A phenylalanine, set on a strand with a proline and a glycine nearby, was the most distinctive residue of the site studied on the single-stranded DNA-binding protein of Pseudonocardia. The site also took in a short, alanine-rich stretch of helix and several loops bearing charged residues. The binder was a helical minibinder of 80 residues. All structures and outcomes described here came from computed models of the interface, and none was measured in the laboratory.

Target sequence: MNKITVHGNVTDKPTLRFARSGVPVATFTVATNRRRLNRGTGRWVDLPAVFHRVVCFNGLAENVAASLDKGATVAVTGEFADDSFKREDGTSVRRIQIEAADVAASLRYASATLDKNPRNGSDAAAAEPGDEARADRDDTGGEPAESDAGDRPSLELVGSE

Starting binder sequence: GRAERLRAELQEIDVQTPEGQGEFLRFLAKNDPAMAREARGEMRALLRANPGLSPDELARRNRVILVRFAVREFRKLMAQ

Structure prediction before any mutation:
């Protein structure tokens, strides 16, 4: 499996839907702008944008749907997934998307106030309240253990870069 | 049944827009009045705690509240 990170701007407000299983699903598109140097003029030339369709699930989907608008600058880390389908008229549509493990809002051009997700009694109808079995993994710098909704940070900050 | 119909109706409401937020609140008032009261209570508390918010900022904060309530309501309807 290949994990990728793409950077860009959200082209339209994310769409929130619910799968038949009840899982919240958010989708949006990220436009990655590209440039190259024109060697003859010394000026940067814009290239056509690359568009990435992104899908998010569970708590990440909820936070994305609540937080992102058109124009937001983000980094998305995830894996490619094939979401091809047939239309009602039998036409096949090839669609490749990124199944996001994480979506990070860039603070390059904006400030943010963060709200921590609630874990109150609204989830008490679940068979097992709490998630203590998955929250106790301790490692010194490896991948974090998944503990809720499958969210984990995948963007690594390196100060020397 | 009833829960299946309501899930289908909720699926068609775009709570991320002001128009859809109004539609969602009407949906709750009709179909889950206790949830509606809780949602409106949080919206009123937000306004009281933040009287200087612009209309745009208030709308963004209400979106956070109502997306959360939409997920809660959908999950509740799945359990029925």
């Amino acid at each position: 499996m290949n994990k990728i990170t793409v950077h860009g701007n959200v082209t339209d407000k994310p769409t929130l839907r619910f799968a038949r299983s009840g899982v919240p699903v958010a989708t949006f598109t990220v436009a990655t702008n590209r440039r190259r140097l024109n060697r003859g003029t010394g000026r940067w030339v814009d290239l056509p944008a690359v568009f990435h369709r992104v899908v998010c699930f569970n708590g990440l989907a909820e936070n994305v749907a609540a937080s992102l608008d058109k124009g937001a600058t983000v980094a998305v880390t995830g894996e490619f997934a094939d979401d091809s389908f047939k239309r009602e008229d039998g036409t096949s549509v090839r669609r490749i998307q990124i199944e996001a493990a994480d979506v990070a809002a860039s603070l390059r051009y904006a400030s943010a106030t963060l709200d921590k997700n609630p874990r109150n009694g609204s989830d008490a109808a679940a068979a097992e309240p709490g998630d203590e079995a998955r929250a106790d993994r301790d490692d010194t710098g490896g991948e974090p253990a998944e503990s809720d909704a499958g969210d984990r940070p995948s963007l690594e900050l390196v100060g020397s870069e | 049944g009833r829960a299946e119909r309501l899930r289908a109706e909720l699926q068609e409401i775009d709570v991320q827009t002001p128009e859809g937020q109004g539609e969602f609140l009407r949906f709750l008032a009709k179909n889950d009045p206790a949830m509606a009261r809780e949602a409106r209570g949080e919206m009123r508390a937000l306004l009281r705690a933040n009287p200087g918010l612009s209309p745009d900022e208030l709308a963004r904060r209400n979106r956070v509240i109502l997306v959360r309530f939409a997920v809660r309501e959908f999950r509740k309807l799945m359990a029925q």

In the starting model, helix 4 of the binder lay across the site. Its V71 and F74 met the target's phenylalanine, F18, while V64 and V67 rested on the target's A66 and R63 reached D69. Binder Q11, in helix 1, and D14 and Q16, in the following loop, engaged the target between K13 and F18.

## Position 11

The substitution of Q to N at position 11 scored level with the starting design and was not kept. The glutamine, in helix 1, had packed against the target's F18 and hydrogen-bonded to its backbone. Asparagine did both from a shifted pose, which suggests that the amide could be shortened by one carbon at little cost.

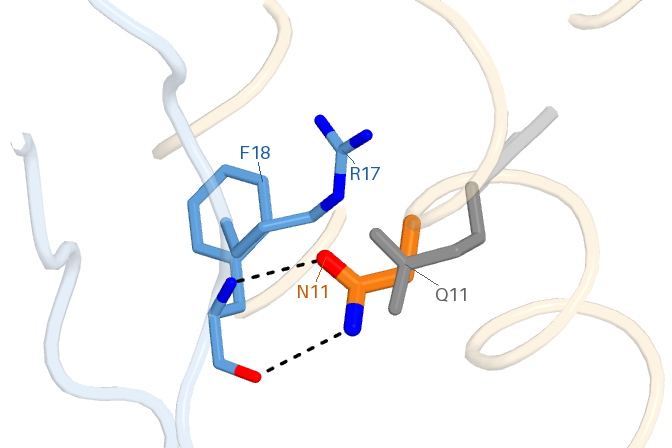
Q to N at position 11 beside target R17 and F18, with the old side chain in gray, the new one in orange and target residues in blue. Here and below, any dashes link polar atoms that lie close in one sampled model; only those that persist from model to model count as bonds in the text.

## Position 72

Changing R to Y at position 72 left the binder about as likely to bind, by the model, and the arginine was retained. This helix 4 residue had no consistent partner on the target. The pose moved, but the tyrosine only grazed the target's loop residues P118 and N120, probably burying too little of its ring to matter.

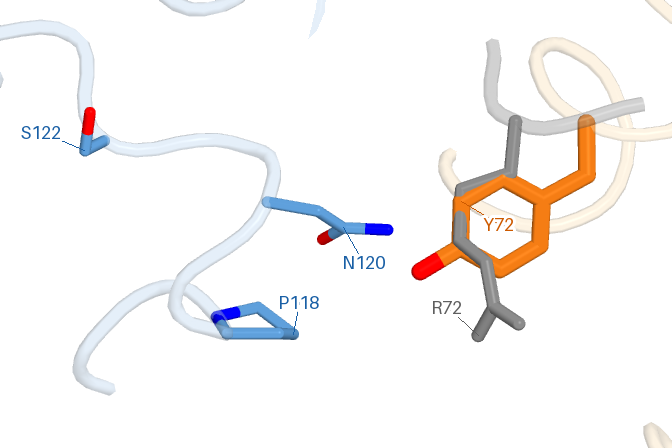
R to Y at position 72, with target P118, N120 and S122.

## Positions 63 and 71

A variant combining R to W at position 63 with V to Y at position 71 scored far below the starting design. Binder R63 had formed a salt bridge with the target's D69, hydrogen-bonded to the backbone of A65 and L68, and packed on A66. Binder V71, further along helix 4, had sat against the target's F18, P24 and E62. The variant could not be placed reliably on the target. Lost charge and added bulk were both plausible causes, and their effects could not be separated.

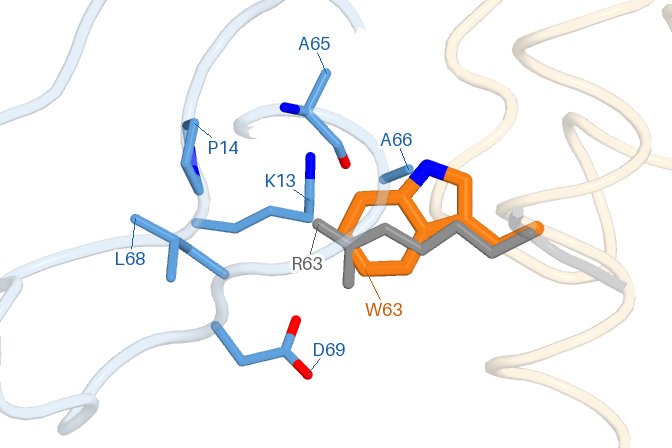
R to W at position 63, overlaid on the earlier pose, with target A65, A66, L68 and D69.

## Position 16

With Q to S at position 16, the binder was less likely to bind, by the model. From its loop, the glutamine had packed against the target's K13 and A65 and hydrogen-bonded to the backbone of P14, L16 and A65. In a shifted pose, serine kept only the bond to P14. It was probably too short to span the target's strand and helix as glutamine had, and the variant was discarded.

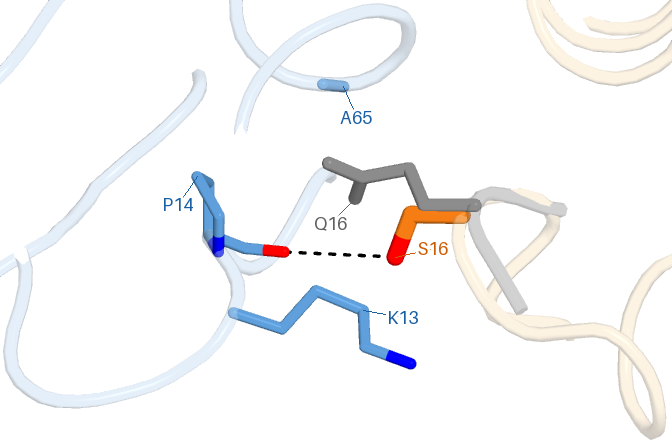
Q to S at position 16, with the old binder overlaid on the new pose, near target K13, P14 and A65.

## Positions 14 and 63

Together, D to S at position 14 and R to Q at position 63 scored below the starting design. The binder's loop aspartate had paired with the target's K13, whereas serine found no lasting contact. Glutamine at 63 kept the hydrogen bond to the backbone of the target's A65 but lost the contacts with A66, L68 and D69. The pose shifted, and binder Q16 gained a hydrogen bond to the backbone of K13. That gain apparently did not make up for the lost salt bridges, although neither substitution could be blamed individually.

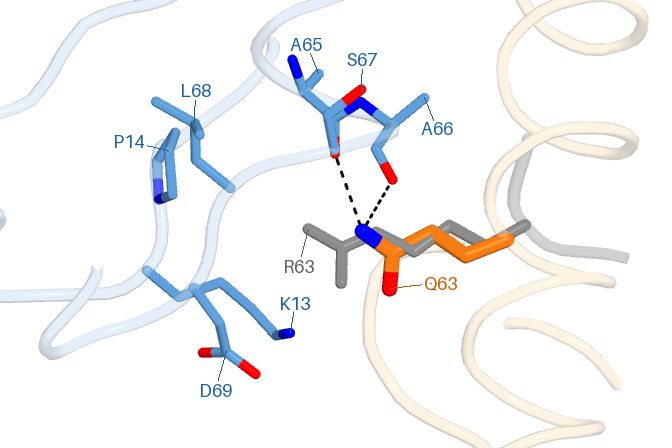
R to Q at position 63, with target A65, A66, L68 and D69.

## Positions 11 and 63

The pairing of Q to N at position 11 with R to M at position 63 also made binding less likely, by the model. No dependable pose emerged. Since the asparagine had been neutral alone, methionine was the likelier cause. It has much of arginine's length but lacks the charged, hydrogen-donating tip that had engaged the target's D69 and the backbone of A65 and L68.

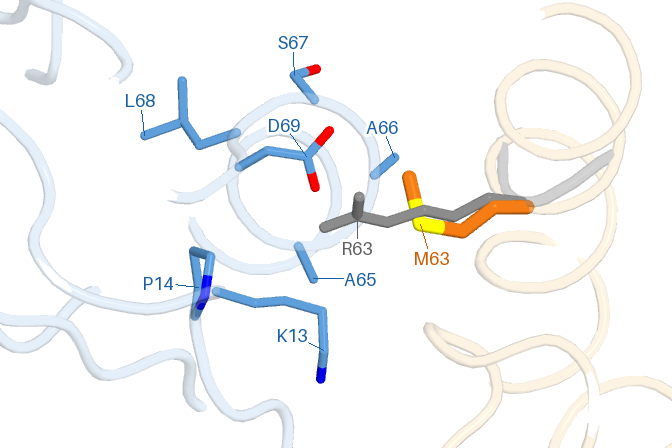
R to M at position 63, overlaid on the earlier pose, with target A65, A66, L68 and D69.

## Position 63

On its own, R to E at position 63 scored far below the starting design, and the model could not settle on a pose. In the original arrangement, glutamate would have brought a negative charge toward the target's D69 and offered no hydrogen-bond donor to the backbone carbonyls. Taken with the tryptophan, glutamine and methionine variants, this suggested that the pocket favored a positively charged donor.

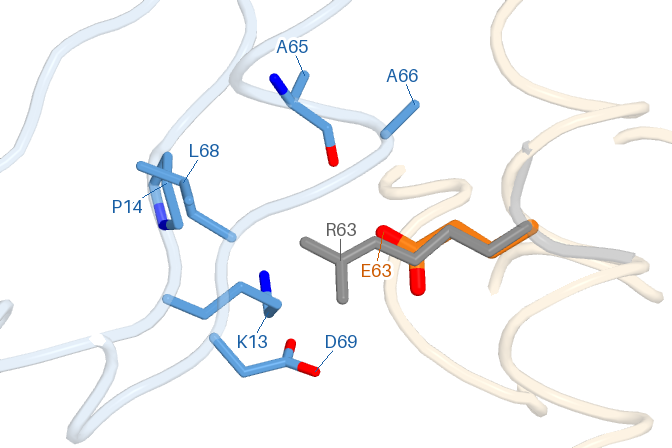
R to E at position 63, overlaid on the earlier pose, with target A65, A66, L68 and D69.

## Positions 17 and 71

A variant carrying T to Q at position 17 and V to K at position 71 was far less likely to bind, by the model. It yielded no trustworthy pose. The binder's loop threonine had only brushed the target's K13, whereas the valine had packed against F18, P24 and E62. A long, charged lysine may have fitted poorly in that largely nonpolar space, even with E62 nearby, but a contribution from position 17 could not be excluded.

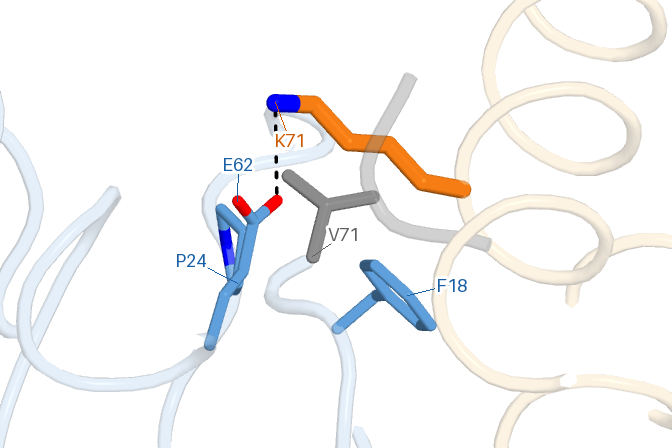
V to K at position 71, with target F18, P24 and E62.

## Position 75

The variant with R to Q at position 75 scored above the starting design and became the best design so far. The arginine, on helix 4, had made only glancing contact with the target's P24. Glutamine lightly touched both G22 and P24 in a shifted pose. A smaller, neutral side chain may have sat more easily against this strand, but such faint contacts did not explain the gain.

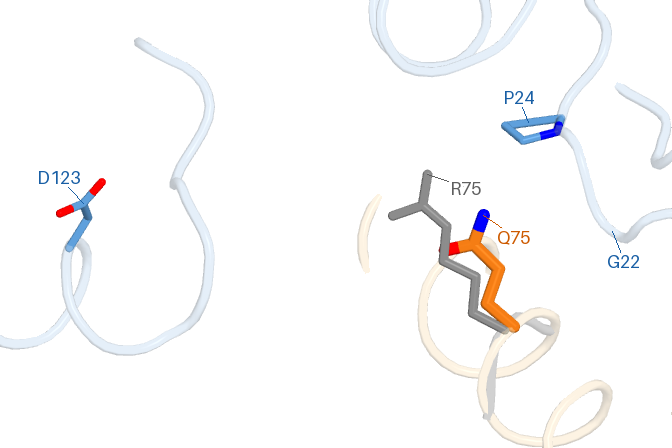
R to Q at position 75, with target G22, P24 and D123.

## Position 71

Substituting V to M at position 71 put the binder far below the best design so far. The valine's packing against the target's F18, P24 and E62 gave way to a model with no reliable pose. Methionine is also hydrophobic, so nonpolar character was evidently not enough. Like tyrosine and lysine, it is longer than valine, and the simplest inference was that this space suited a compact side chain.

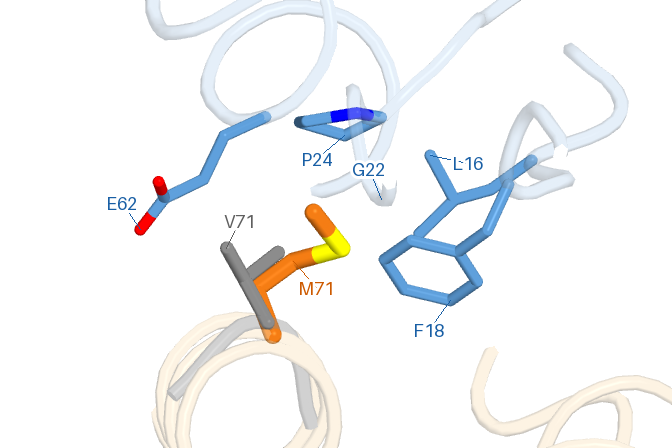
V to M at position 71, overlaid on the earlier pose, with target F18, P24 and E62.

## Position 70

With A to K at position 70, the binder was more likely to bind, by the model, and this variant became the best design so far, retaining Q75. The alanine, on helix 4, had scarcely reached the target's F18, whereas lysine packed against it. Lysine's hydrocarbon stem can lie along an aromatic ring while its charged end stays in water, which may account for the gain.

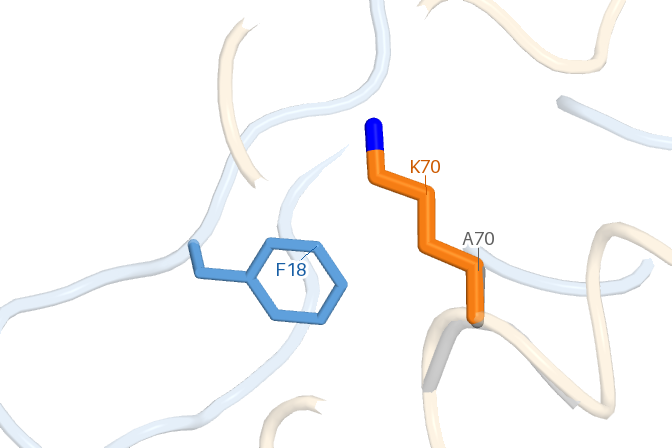
A to K at position 70, with the old binder overlaid on the new pose, beside target F18.

## Position 7

Exchanging R to K at position 7 scored on a par with the best design so far and was not adopted. Neither side chain made steady contact with the target from this part of helix 1. The charge was also conserved, so the interface had little reason to respond.

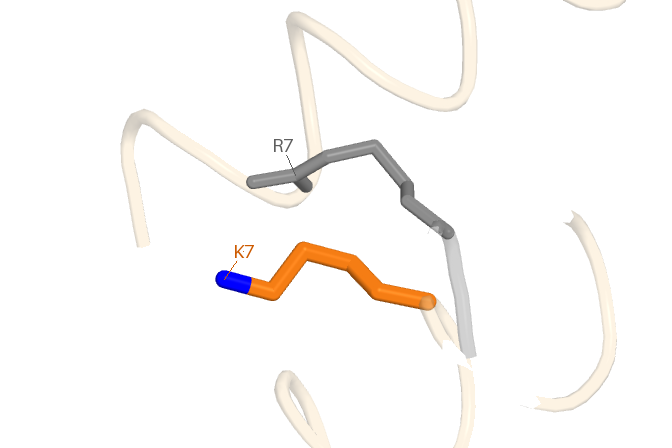
R to K at position 7, with no target residue close enough to be drawn.

## Positions 60 and 64

The substitutions R to E at position 60 and V to E at position 64 together made binding far less likely, by the model. On helix 4, R60 had lacked a stable partner and V64 had packed on the target's A66. Glutamate at 64 preserved that packing but lay close to the target's D115, while glutamate at 60 approached D69. Binder R63 also lost its salt bridge to D69. Repulsion from this acidic part of the target was the likely explanation, though the share of each glutamate remained unknown.

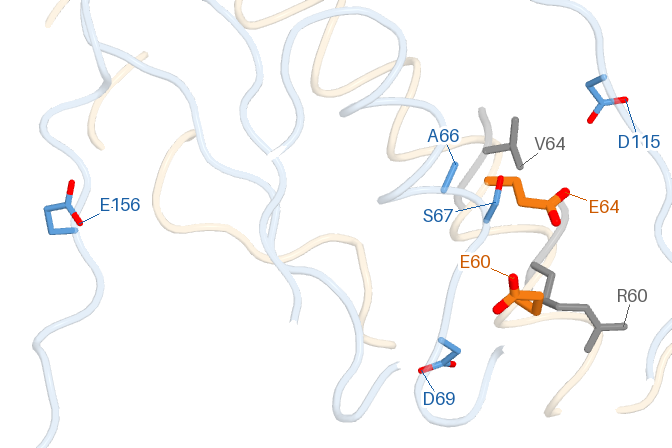
V to E at position 64 and R to E at position 60, with target A66, D69 and D115.

## Positions 61 and 63

Far below the best design so far was the score for R to Y at position 61 combined with R to P at position 63. No credible pose was found. Binder R61 had held no regular contact, but R63 had bonded to the backbone of the target's A65, A66 and L68 and paired with D69. Proline could supply none of these bonds and tends to break helices, so it was the more probable cause, although the tyrosine was not tested alone.

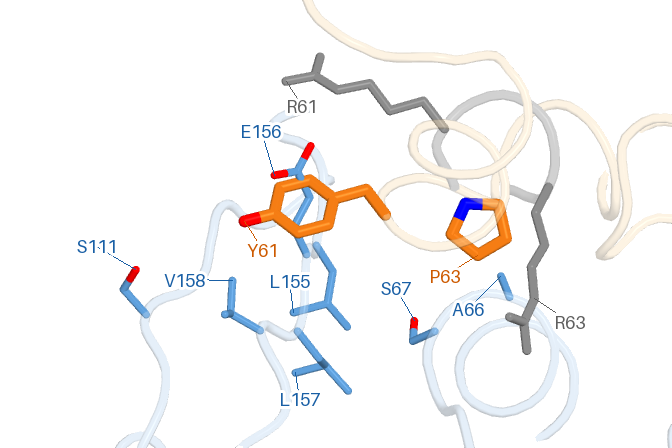
R to P at position 63 and R to Y at position 61, overlaid on the earlier pose, with target A66, S67 and E156 among the residues drawn.

## Position 78

The change of M to S at position 78 left the likelihood of binding essentially unchanged, by the model, and methionine stayed. Near the end of helix 4, it had packed against the target's S21 and G22. Serine merely skimmed R20, S21 and G22, but binder Q75 now packed on G22, perhaps offsetting the loss.

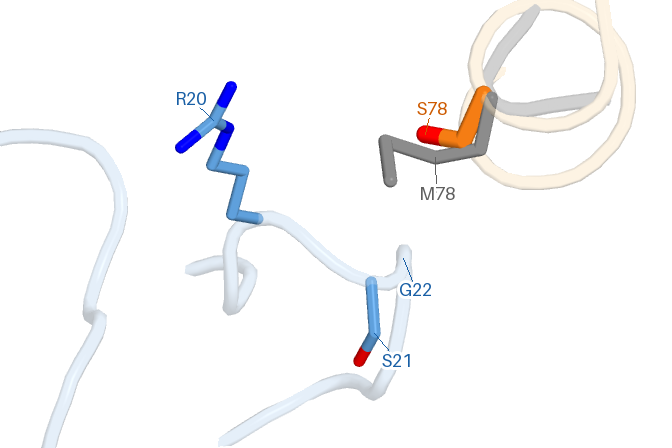
M to S at position 78, with the old binder overlaid on the new pose, near target R20, S21 and G22.

## Positions 57 and 62

A variant with E to K at position 57 and N to F at position 62 scored above the best design so far and replaced it. Neither helix 4 position held a steady contact with the target before or after, so the effect appeared indirect. The pose shifted, and salt bridges formed from binder R60 to the target's D69 and from binder R61 to D115. The lysine may have made this end of the helix more attractive to the acidic surface, or the phenylalanine may have altered the binder's own packing. Neither was tested separately.

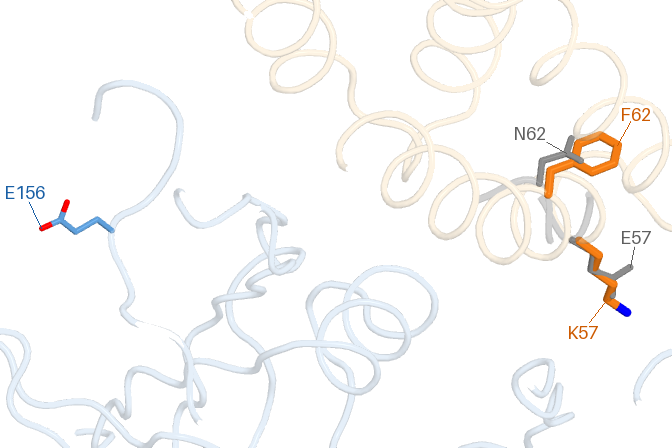
E to K at position 57 and N to F at position 62, with target E156.

## The resulting design and the preferences of the site

The best design overall carried four substitutions: E to K at position 57, N to F at position 62, A to K at position 70 and R to Q at position 75. It scored far above the starting design, and its interface was predicted with confidence.

Final binder sequence: GRAERLRAELQEIDVQTPEGQGEFLRFLAKNDPAMAREARGEMRALLRANPGLSPDKLARRFRVILVRFKVREFQKLMAQ

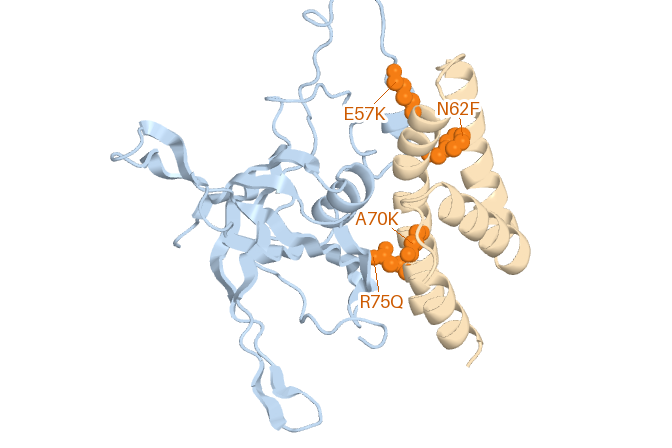
The final complex, with the target in pale blue, the binder in pale orange and the side chains that differ from the start as orange spheres.

In this model, binder Q75 hydrogen-bonded to the backbone of the target's G22. Binder Q11 now packed on the target's R17, which also formed a salt bridge with binder E12.

The predictions favored a binder whose helix 4 matched two different surfaces. Around the target's F18, they favored a compact valine at position 71, with K70 and F74 packed against the ring and a neutral glutamine at 75. Toward the target's A66, D69 and D115, they favored arginine at 63, supported by R60 and R61, in a design where V64 and V67 covered the target's helix. In the binder's loop, they favored a glutamine at 16 long enough to reach both strand and helix, with D14 available to pair with the target's K13.

The substitutions tried at binder positions 7, 11, 72 and 78 made little predicted difference on their own. The changes to avoid, by the model, were replacing R63, lengthening the side chain at 71, shortening the one at 16, and placing acidic residues opposite the target's D69 and D115.